A protein surface that mixes hydrocarbon, charged groups and exposed backbone poses a problem of trade-offs. A binder gains by covering the nonpolar parts, but must compensate every polar group that it strips of water. The target here, a bacterial AlpA family phage regulatory protein, presents such a surface to a minibinder of 75 residues. All structures and effects described are computed, and none rests on a binding measurement.

Target sequence: MSTTSIIPTPEQRLKILHVYGEKGDRLVREKERKYITTISRSTAWKLEKAGKFPRRKSLGAKSCGWLLSDLLYWINKK

Starting binder, the initial parent sequence: MPDYYKKFLELAKRKGKKREIKALKEVRKHISKKEFNKLLRKYFLEARDEGFNEEFAMFLAFYDVQKAVRKALNQ

A model of the two together, with the target as the first chain:
């Protein structure tokens, strides 16, 4: 069975963040998400709906974001 | 057989990874180049099997080498 996960395991998160020099995880908003992933808002939305992009997390009241480690994982997969 | 030490150093220099270059010097104080190449190759292939691109897989592999050396030294 395929093990192509869209998000990293907890161990992978720690390694990925360390390699990028990040002290910890954080939520990333749309503008920075676009900078990190280099894909348009509409492309990210379509991929998320198709289960091929990390799901957004609620930041409360009308805002959302992505885990930095989820985005860094996604951009470094083949 | 590829020289994984050379490949990693060249990659780290090309990407401006000064922290990793310093860390490489420290790791090499504790294990031979031959041992380093064996460990880095092992972890690199594991990261590639997990689906990571070649360059990122190298940096993930180096993290694992550092961890293995620290564990051996009880740090």
């Amino acid at each position: 069975m395929s093990t192509t996960s869209i998000i990293p395991t907890p161990e992978q998160r720690l390694k990925i963040l360390h390699v990028y020099g990040e002290k910890g995880d954080r939520l990333v908003r749309e503008k920075e998400r676009k900078y990190i992933t280099t894909i348009s808002r509409s492309t990210a939305w379509k991929l998320e709906k198709a289960g091929k992009f990390p799901r957004r997390k609620s930041l409360g009241a009308k805002s959302c974001g992505w885990l930095l480690s989820d985005l860094l994982y996604w951009i470094n997969k083949k | 057989m590829p020289d994984y030490y050379k490949k990693f150093l060249e990659l780290a220099k090309r990407k401006g990874k000064k922290r990793e270059i310093k860390a490489l010097k420290e790791v090499r104080k504790h294990i031979s180049k031959k041992e380093f190449n064996k460990l880095l190759r092992k972890y690199f292939l594991e990261a590639r099997d997990e689906g990571f691109n070649e360059e990122f897989a190298m940096f993930l592999a180096f993290y694992d080498v550092q961890k293995a050396v620290r564990k051996a030294l009880n740090q």

The binder's fourth helix lies against target residues Lys15, Ile16, His18, Val19 and Tyr20. The loop preceding that helix meets the end of the target chain, from Tyr73 to Lys78.

The first mutant combines Lys17Leu and Glu50Asn. Binder Lys17 only grazes target Val19, while Glu50, in the third helix, hydrogen-bonds to target Gln12 and, through its backbone, to Lys77. The mutant ranks worse than the parent sequence, and no reliable binding mode emerges. The shorter asparagine may fail to reach Gln12, although the two changes cannot be judged separately.

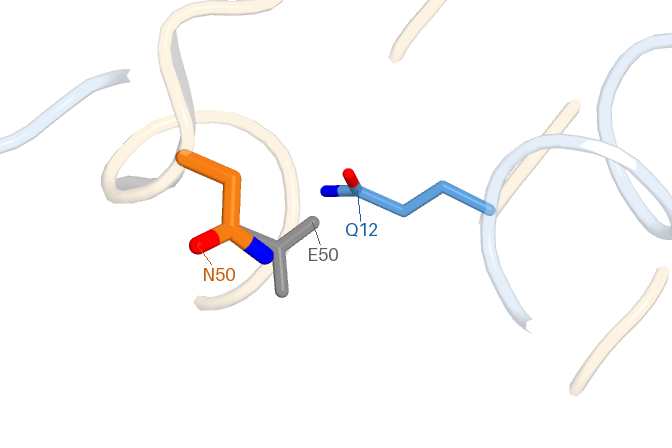
Glu50Asn is shown near target Gln12, with the old side chain gray, the new one orange and the target residue blue. In every panel, a dashed line is a polar contact in that particular model; the text follows the consensus of the predictions, so the two can differ.

Phe56His and Asp64Glu both alter the fourth helix. Phe56 rests against target Ile16, Val19, Tyr20 and Asn76, and Asp64 forms a salt bridge with target Lys15. Predicted binding is much weaker, with no well-defined complex. Histidine is probably too polar for this largely hydrophobic patch, and the longer glutamate may misplace the charge.

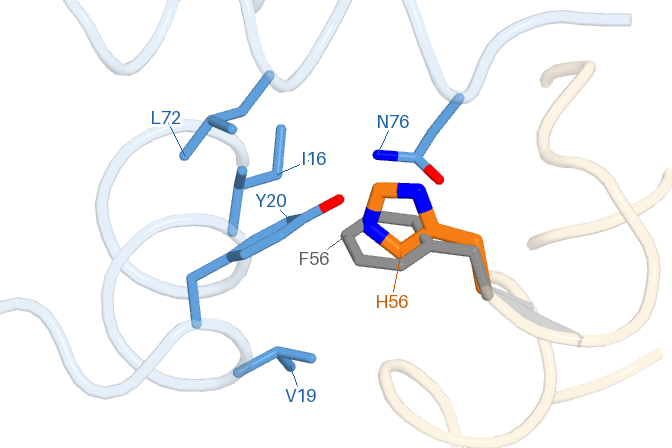
Phe56His is laid onto the parent's pose among target Ile16, Val19, Tyr20, Leu72 and Asn76.

Ala12Ile changes a first-helix residue with no persistent target contact, and Glu20Phe a second-helix residue that brushes target Val19. Together they are expected to enhance affinity, and this mutant becomes the parent sequence. Ile12 makes no steady contact and Phe20 still only brushes Val19, but binder Arg19, already bonded to the backbone of target His18, gains a hydrogen bond to that of Val19. Direct contacts explain little here; the larger hydrophobic residues may steady the binder's own fold.

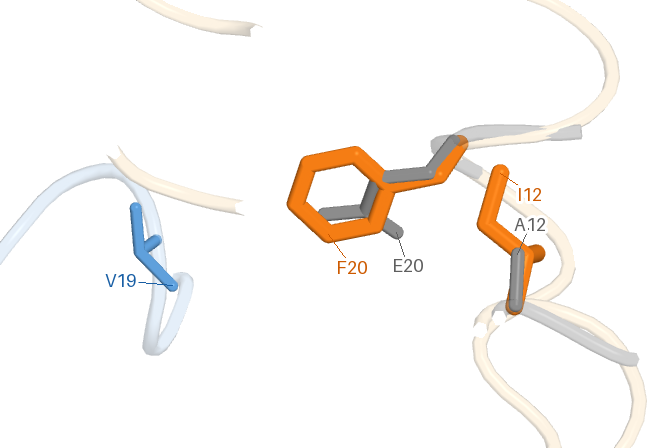
Glu20Phe and Ala12Ile are shown with target Val19.

The next mutant carries Glu50Leu and Asp64Gln. Glu50 bonds to target Gln12 and Lys77, while Asp64 pairs with target Lys15 but also lies near the like charge of Glu11. The mutant ranks far worse and cannot be placed reliably on the target. Any relief of repulsion seems to be outweighed by the loss of the carboxylates' favorable interactions.

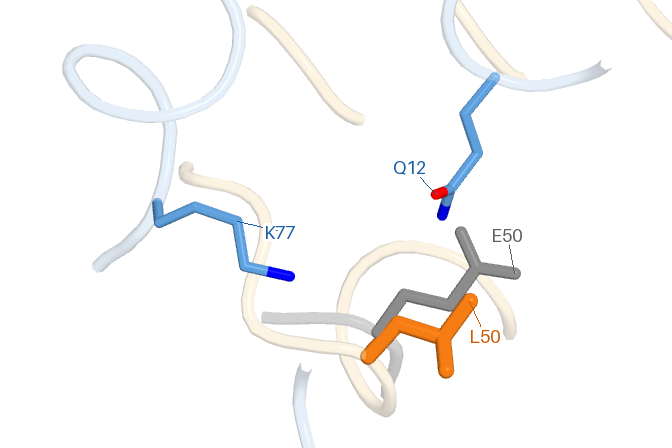
Glu50Leu is laid onto the parent's pose beside target Gln12 and Lys77.

Phe52Glu and Phe56Glu replace two rings with acids. In the loop, Phe52 lies against target Tyr73, Asn76 and Lys77, while Phe56 covers the patch around target Ile16. The changes are expected to reduce affinity greatly, and the bound arrangement is uncertain. Burying carboxylates against nonpolar surface probably costs hydration energy that the site cannot repay.

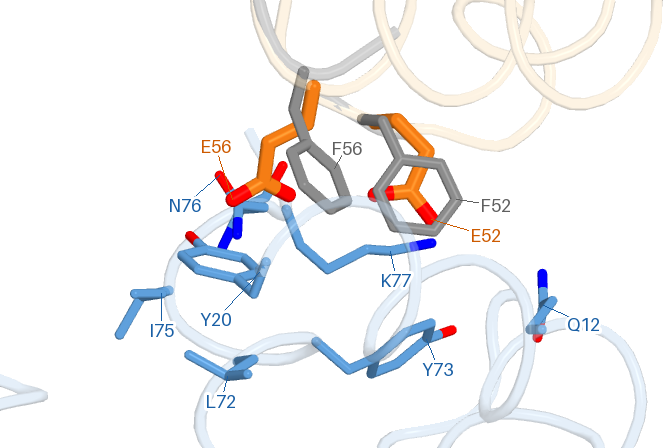
Phe52Glu and Phe56Glu are laid onto the parent's pose near target residues including Tyr20, Tyr73, Asn76 and Lys77.

Glu50Leu is next paired with Phe52Gln, altering the side chains that bond to target Gln12 and lean on target Tyr73. This mutant is predicted to bind far more weakly, with no dependable geometry. Leucine has no side-chain group for hydrogen bonding and glutamine lacks a broad nonpolar face, so either could be responsible.

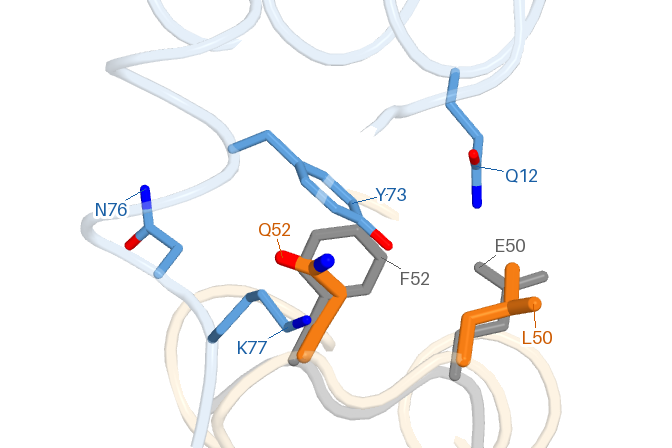
Phe52Gln and Glu50Leu appear with target Gln12, Tyr73, Asn76 and Lys77.

Phe56Thr and Tyr63Gln remove two rings from the fourth helix, one covering the target's Ile16 patch and the other lying along target Lys15 and His18. Predicted binding is far weaker. No trustworthy contacts can be assigned, but the smaller, polar replacements would plausibly leave the target helix poorly covered.

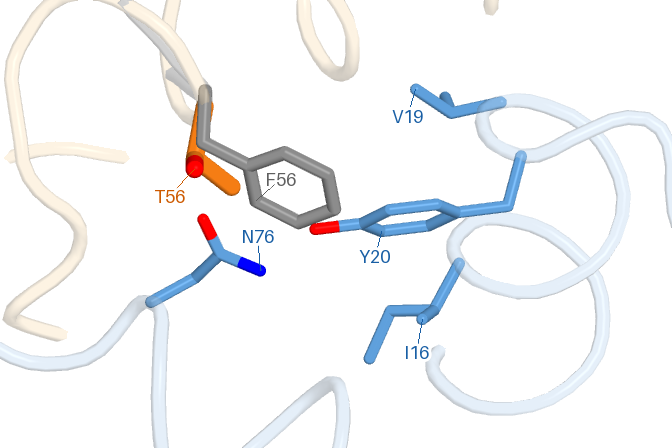
Phe56Thr is laid onto the parent's pose against target Ile16, Val19, Tyr20 and Asn76.

Lys17Arg keeps the charge of a loop residue that skims target Val19, while Phe56Ser shortens the side chain facing target Ile16 and Tyr20. The pair ranks much worse and yields no settled complex. Loss of the ring is the likelier cause, since the other mutants lacking Phe56 fare similarly, though none changes it alone.

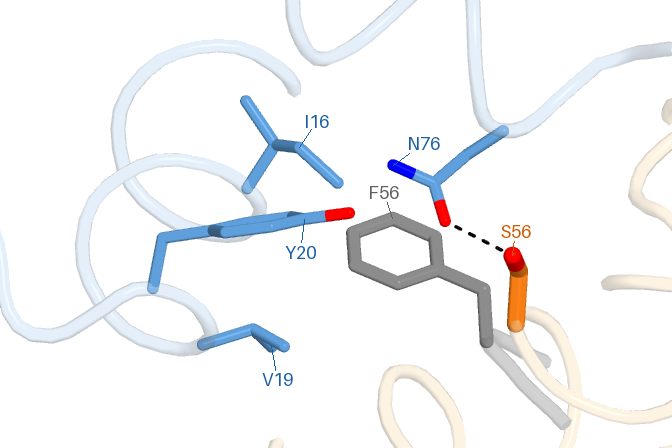
Phe56Ser is shown with target Ile16, Val19, Tyr20 and Asn76.

Arg19Val and Asn53Met alter two hydrogen-bonding residues. Arg19 reaches the backbone of target His18 and Val19, and Asn53, in the loop, bonds to both backbone and side chain of target Asn76. Predicted binding is essentially unchanged, and the parent sequence is retained. Binder Val19 makes no steady contact, whereas Met53 keeps the backbone-to-backbone bond and nestles against target Asn76 and Lys78. Either the new packing offsets the lost bonds, or those bonds are worth little in competition with water.

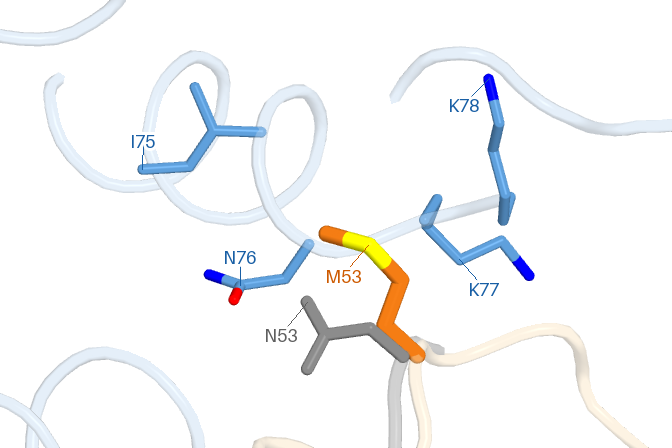
Asn53Met is shown beside target Ile75, Asn76, Lys77 and Lys78.

Phe20Ile and Tyr63Ala replace a ring at the fringe of target Val19 and one resting on target Lys15 and His18. They are expected to reduce affinity sharply. Ala63 only skims target His18 and Val19, Ile20 has no lasting contact, and binder Arg19 loses its bonds to the target backbone. Since those bonds appear dispensable in the preceding mutant, lost aromatic packing is the more plausible explanation.

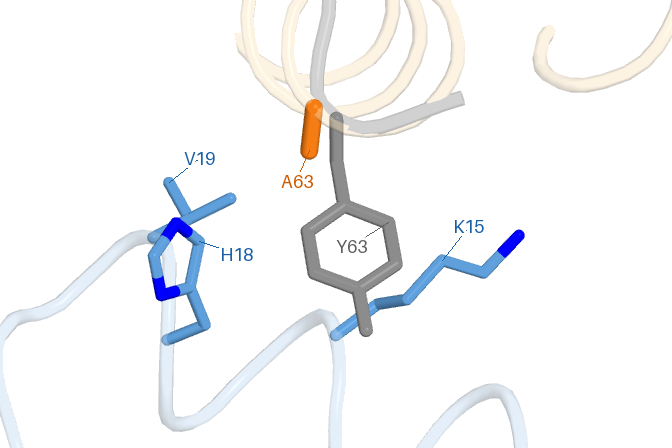
Tyr63Ala appears with target Lys15, His18 and Val19.

Phe20Ile recurs with Phe52Leu, so aliphatic groups replace the rings near target Val19 and against target Tyr73, Asn76 and Lys77. The mutant ranks far worse, and its position on the target is unresolved. Hydrophobicity alone appears insufficient at one or both positions, where the size or flatness of the ring may matter.

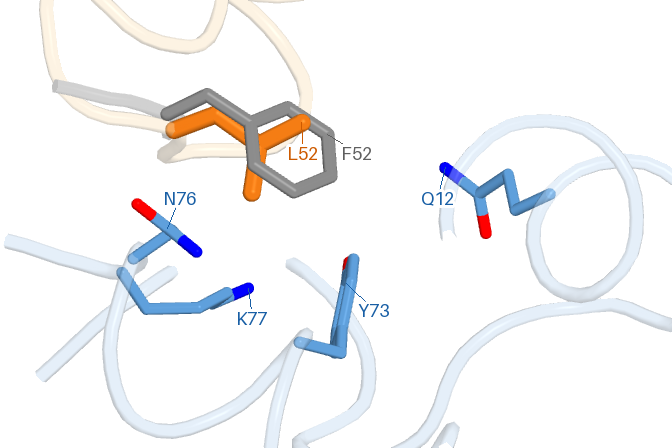
Phe52Leu is shown with target Gln12, Tyr73, Asn76 and Lys77.

Glu10Lys reverses a first-helix charge that has no steady target contact, and Gly51Gln adds a side chain where the loop lightly touches target Asn76 and Lys77. The mutant is predicted to bind more tightly and becomes the parent sequence. Lys10 makes no steady contact, while Gln51 forms a backbone-to-backbone hydrogen bond with target Lys78, as Gly51 does in the starting binder. Being less flexible than glycine, glutamine may hold the loop in the bonding conformation, though the charge reversal could also contribute.

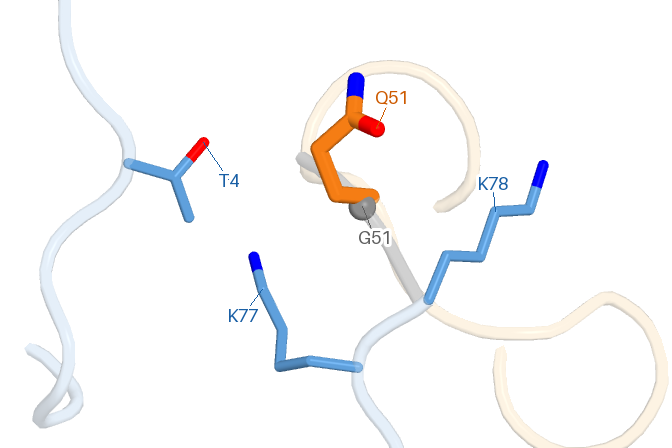
Gly51Gln is shown near target Thr4, Lys77 and Lys78.

Phe20Leu is combined with the reversion Gln51Gly. In the current parent sequence, Phe20 sits against target Val19 and Gln51 bonds to target Lys78. Predicted binding is much weaker. Leu20 has no steady contact and Gly51 loses the backbone bond. Elsewhere, binder Arg19 loses its hydrogen bonds and binder Lys67 its salt bridge with target Glu11, although Phe52 gains contact with target Ile16. Such scattered effects suggest a shift in how the binder is seated.

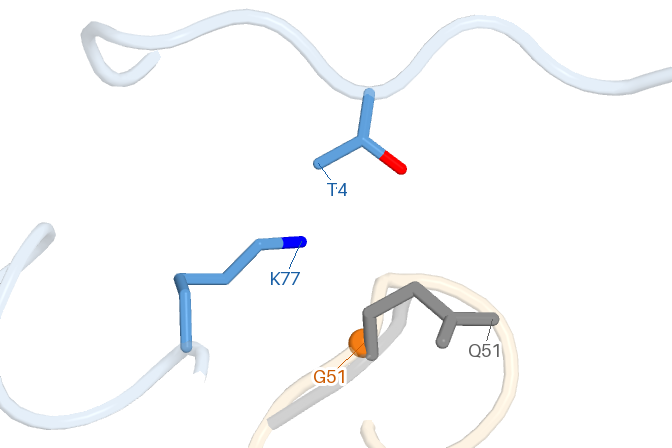
Gln51Gly appears with target Thr4 and Lys77.

Asn53Ser and Asp64Ala shorten the partners of target Asn76 and Lys15, respectively. The result ranks far worse, without a credible bound structure. Because methionine appears tolerated at position 53, the missing salt bridge is the stronger suspect, although serine may also lack packing that asparagine and methionine provide.

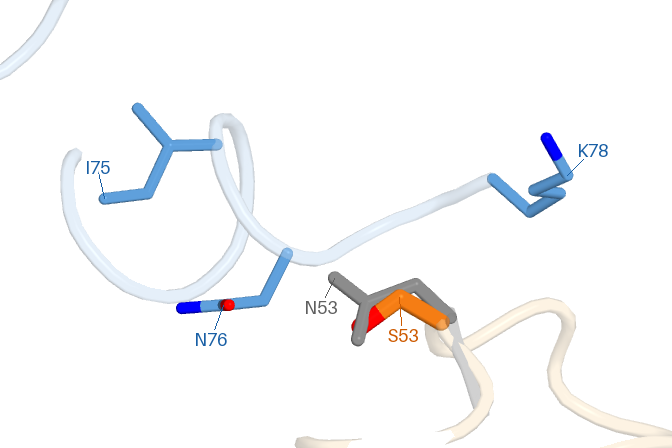
Asn53Ser is shown with target Ile75, Asn76 and Lys78.

Phe20Ile and Phe59Gly change two rings that both press on target Val19. This mutant is predicted to bind much more weakly, and no clear binding mode is found. The changes probably uncover the valine, and glycine may also loosen the binder's fourth helix.

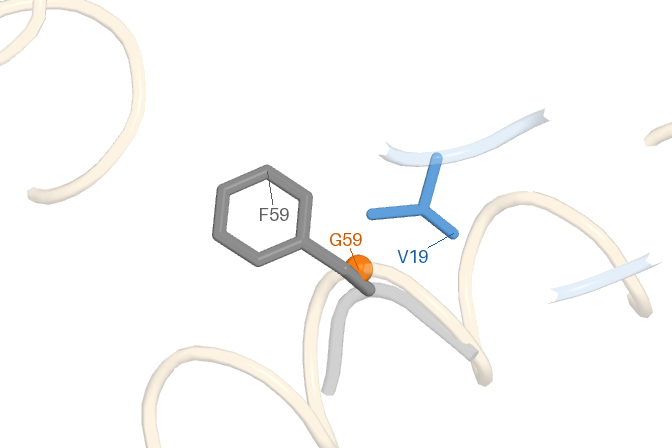
Phe59Gly is shown beside target Val19.

Phe20Leu and Asp64Ser alter the ring on target Val19 and the acid paired with target Lys15. They are expected to reduce affinity greatly, and the contacts cannot be reliably described. Serine cannot supply the ion pair and leucine may pack less well than phenylalanine, but their shares of the effect are unknown.

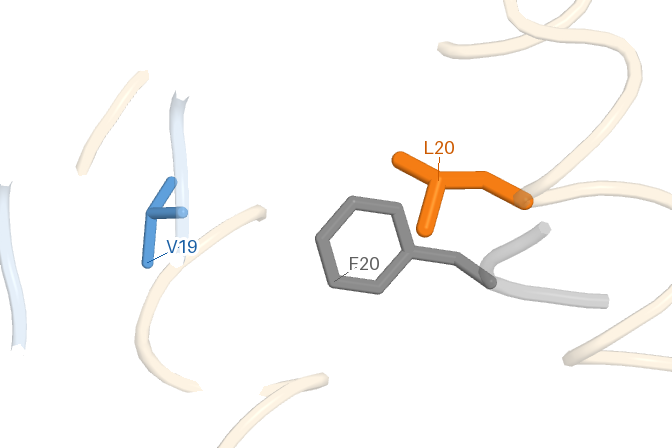
Phe20Leu is shown beside target Val19.

The best design carries Glu10Lys, Ala12Ile, Glu20Phe and Gly51Gln. It ranks far better than the starting binder, and its interface is predicted with confidence.

Final sequence: MPDYYKKFLKLIKRKGKKRFIKALKEVRKHISKKEFNKLLRKYFLEARDEQFNEEFAMFLAFYDVQKAVRKALNQ

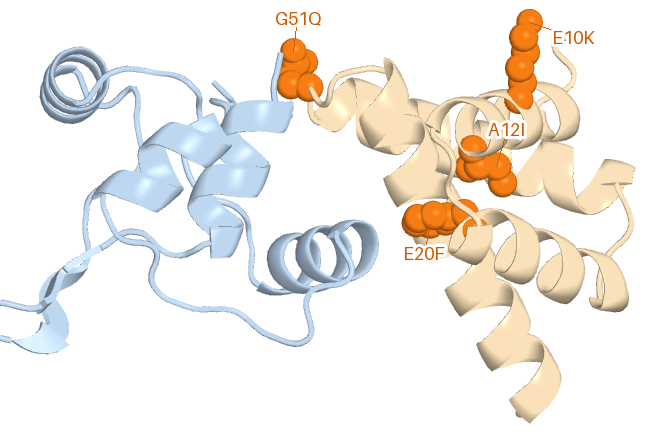
The whole final complex has the target in pale blue and the binder in pale orange, with side chains that differ from the start as orange spheres.

Against this target, the predictions favor an aromatic face bordered by polar partners. Binder Phe56 covers the target patch of Ile16, Val19 and Tyr20, while binder Phe20 and Phe59 also meet Val19. Binder Tyr63 lies along target Lys15 and His18, and binder Phe52 against target Tyr73, Asn76 and Lys77. Around these rings, the favored binder has an acid at position 64 for target Lys15, glutamate at 50 for target Gln12 and lysine at 67 for target Glu11. Its loop pairs backbone to backbone with target Asn76 and Lys78, apparently helped by glutamine rather than glycine at 51.

Binder positions 19 and 53 seem more permissive, accepting valine and methionine together. The predictions disfavor replacing the interface rings with small, polar, charged or even aliphatic residues, and removing the acids at 50 and 64. Because every mutant carries two changes, these preferences are inferences, firmest where different pairings agree, as at positions 20, 52, 56 and 64.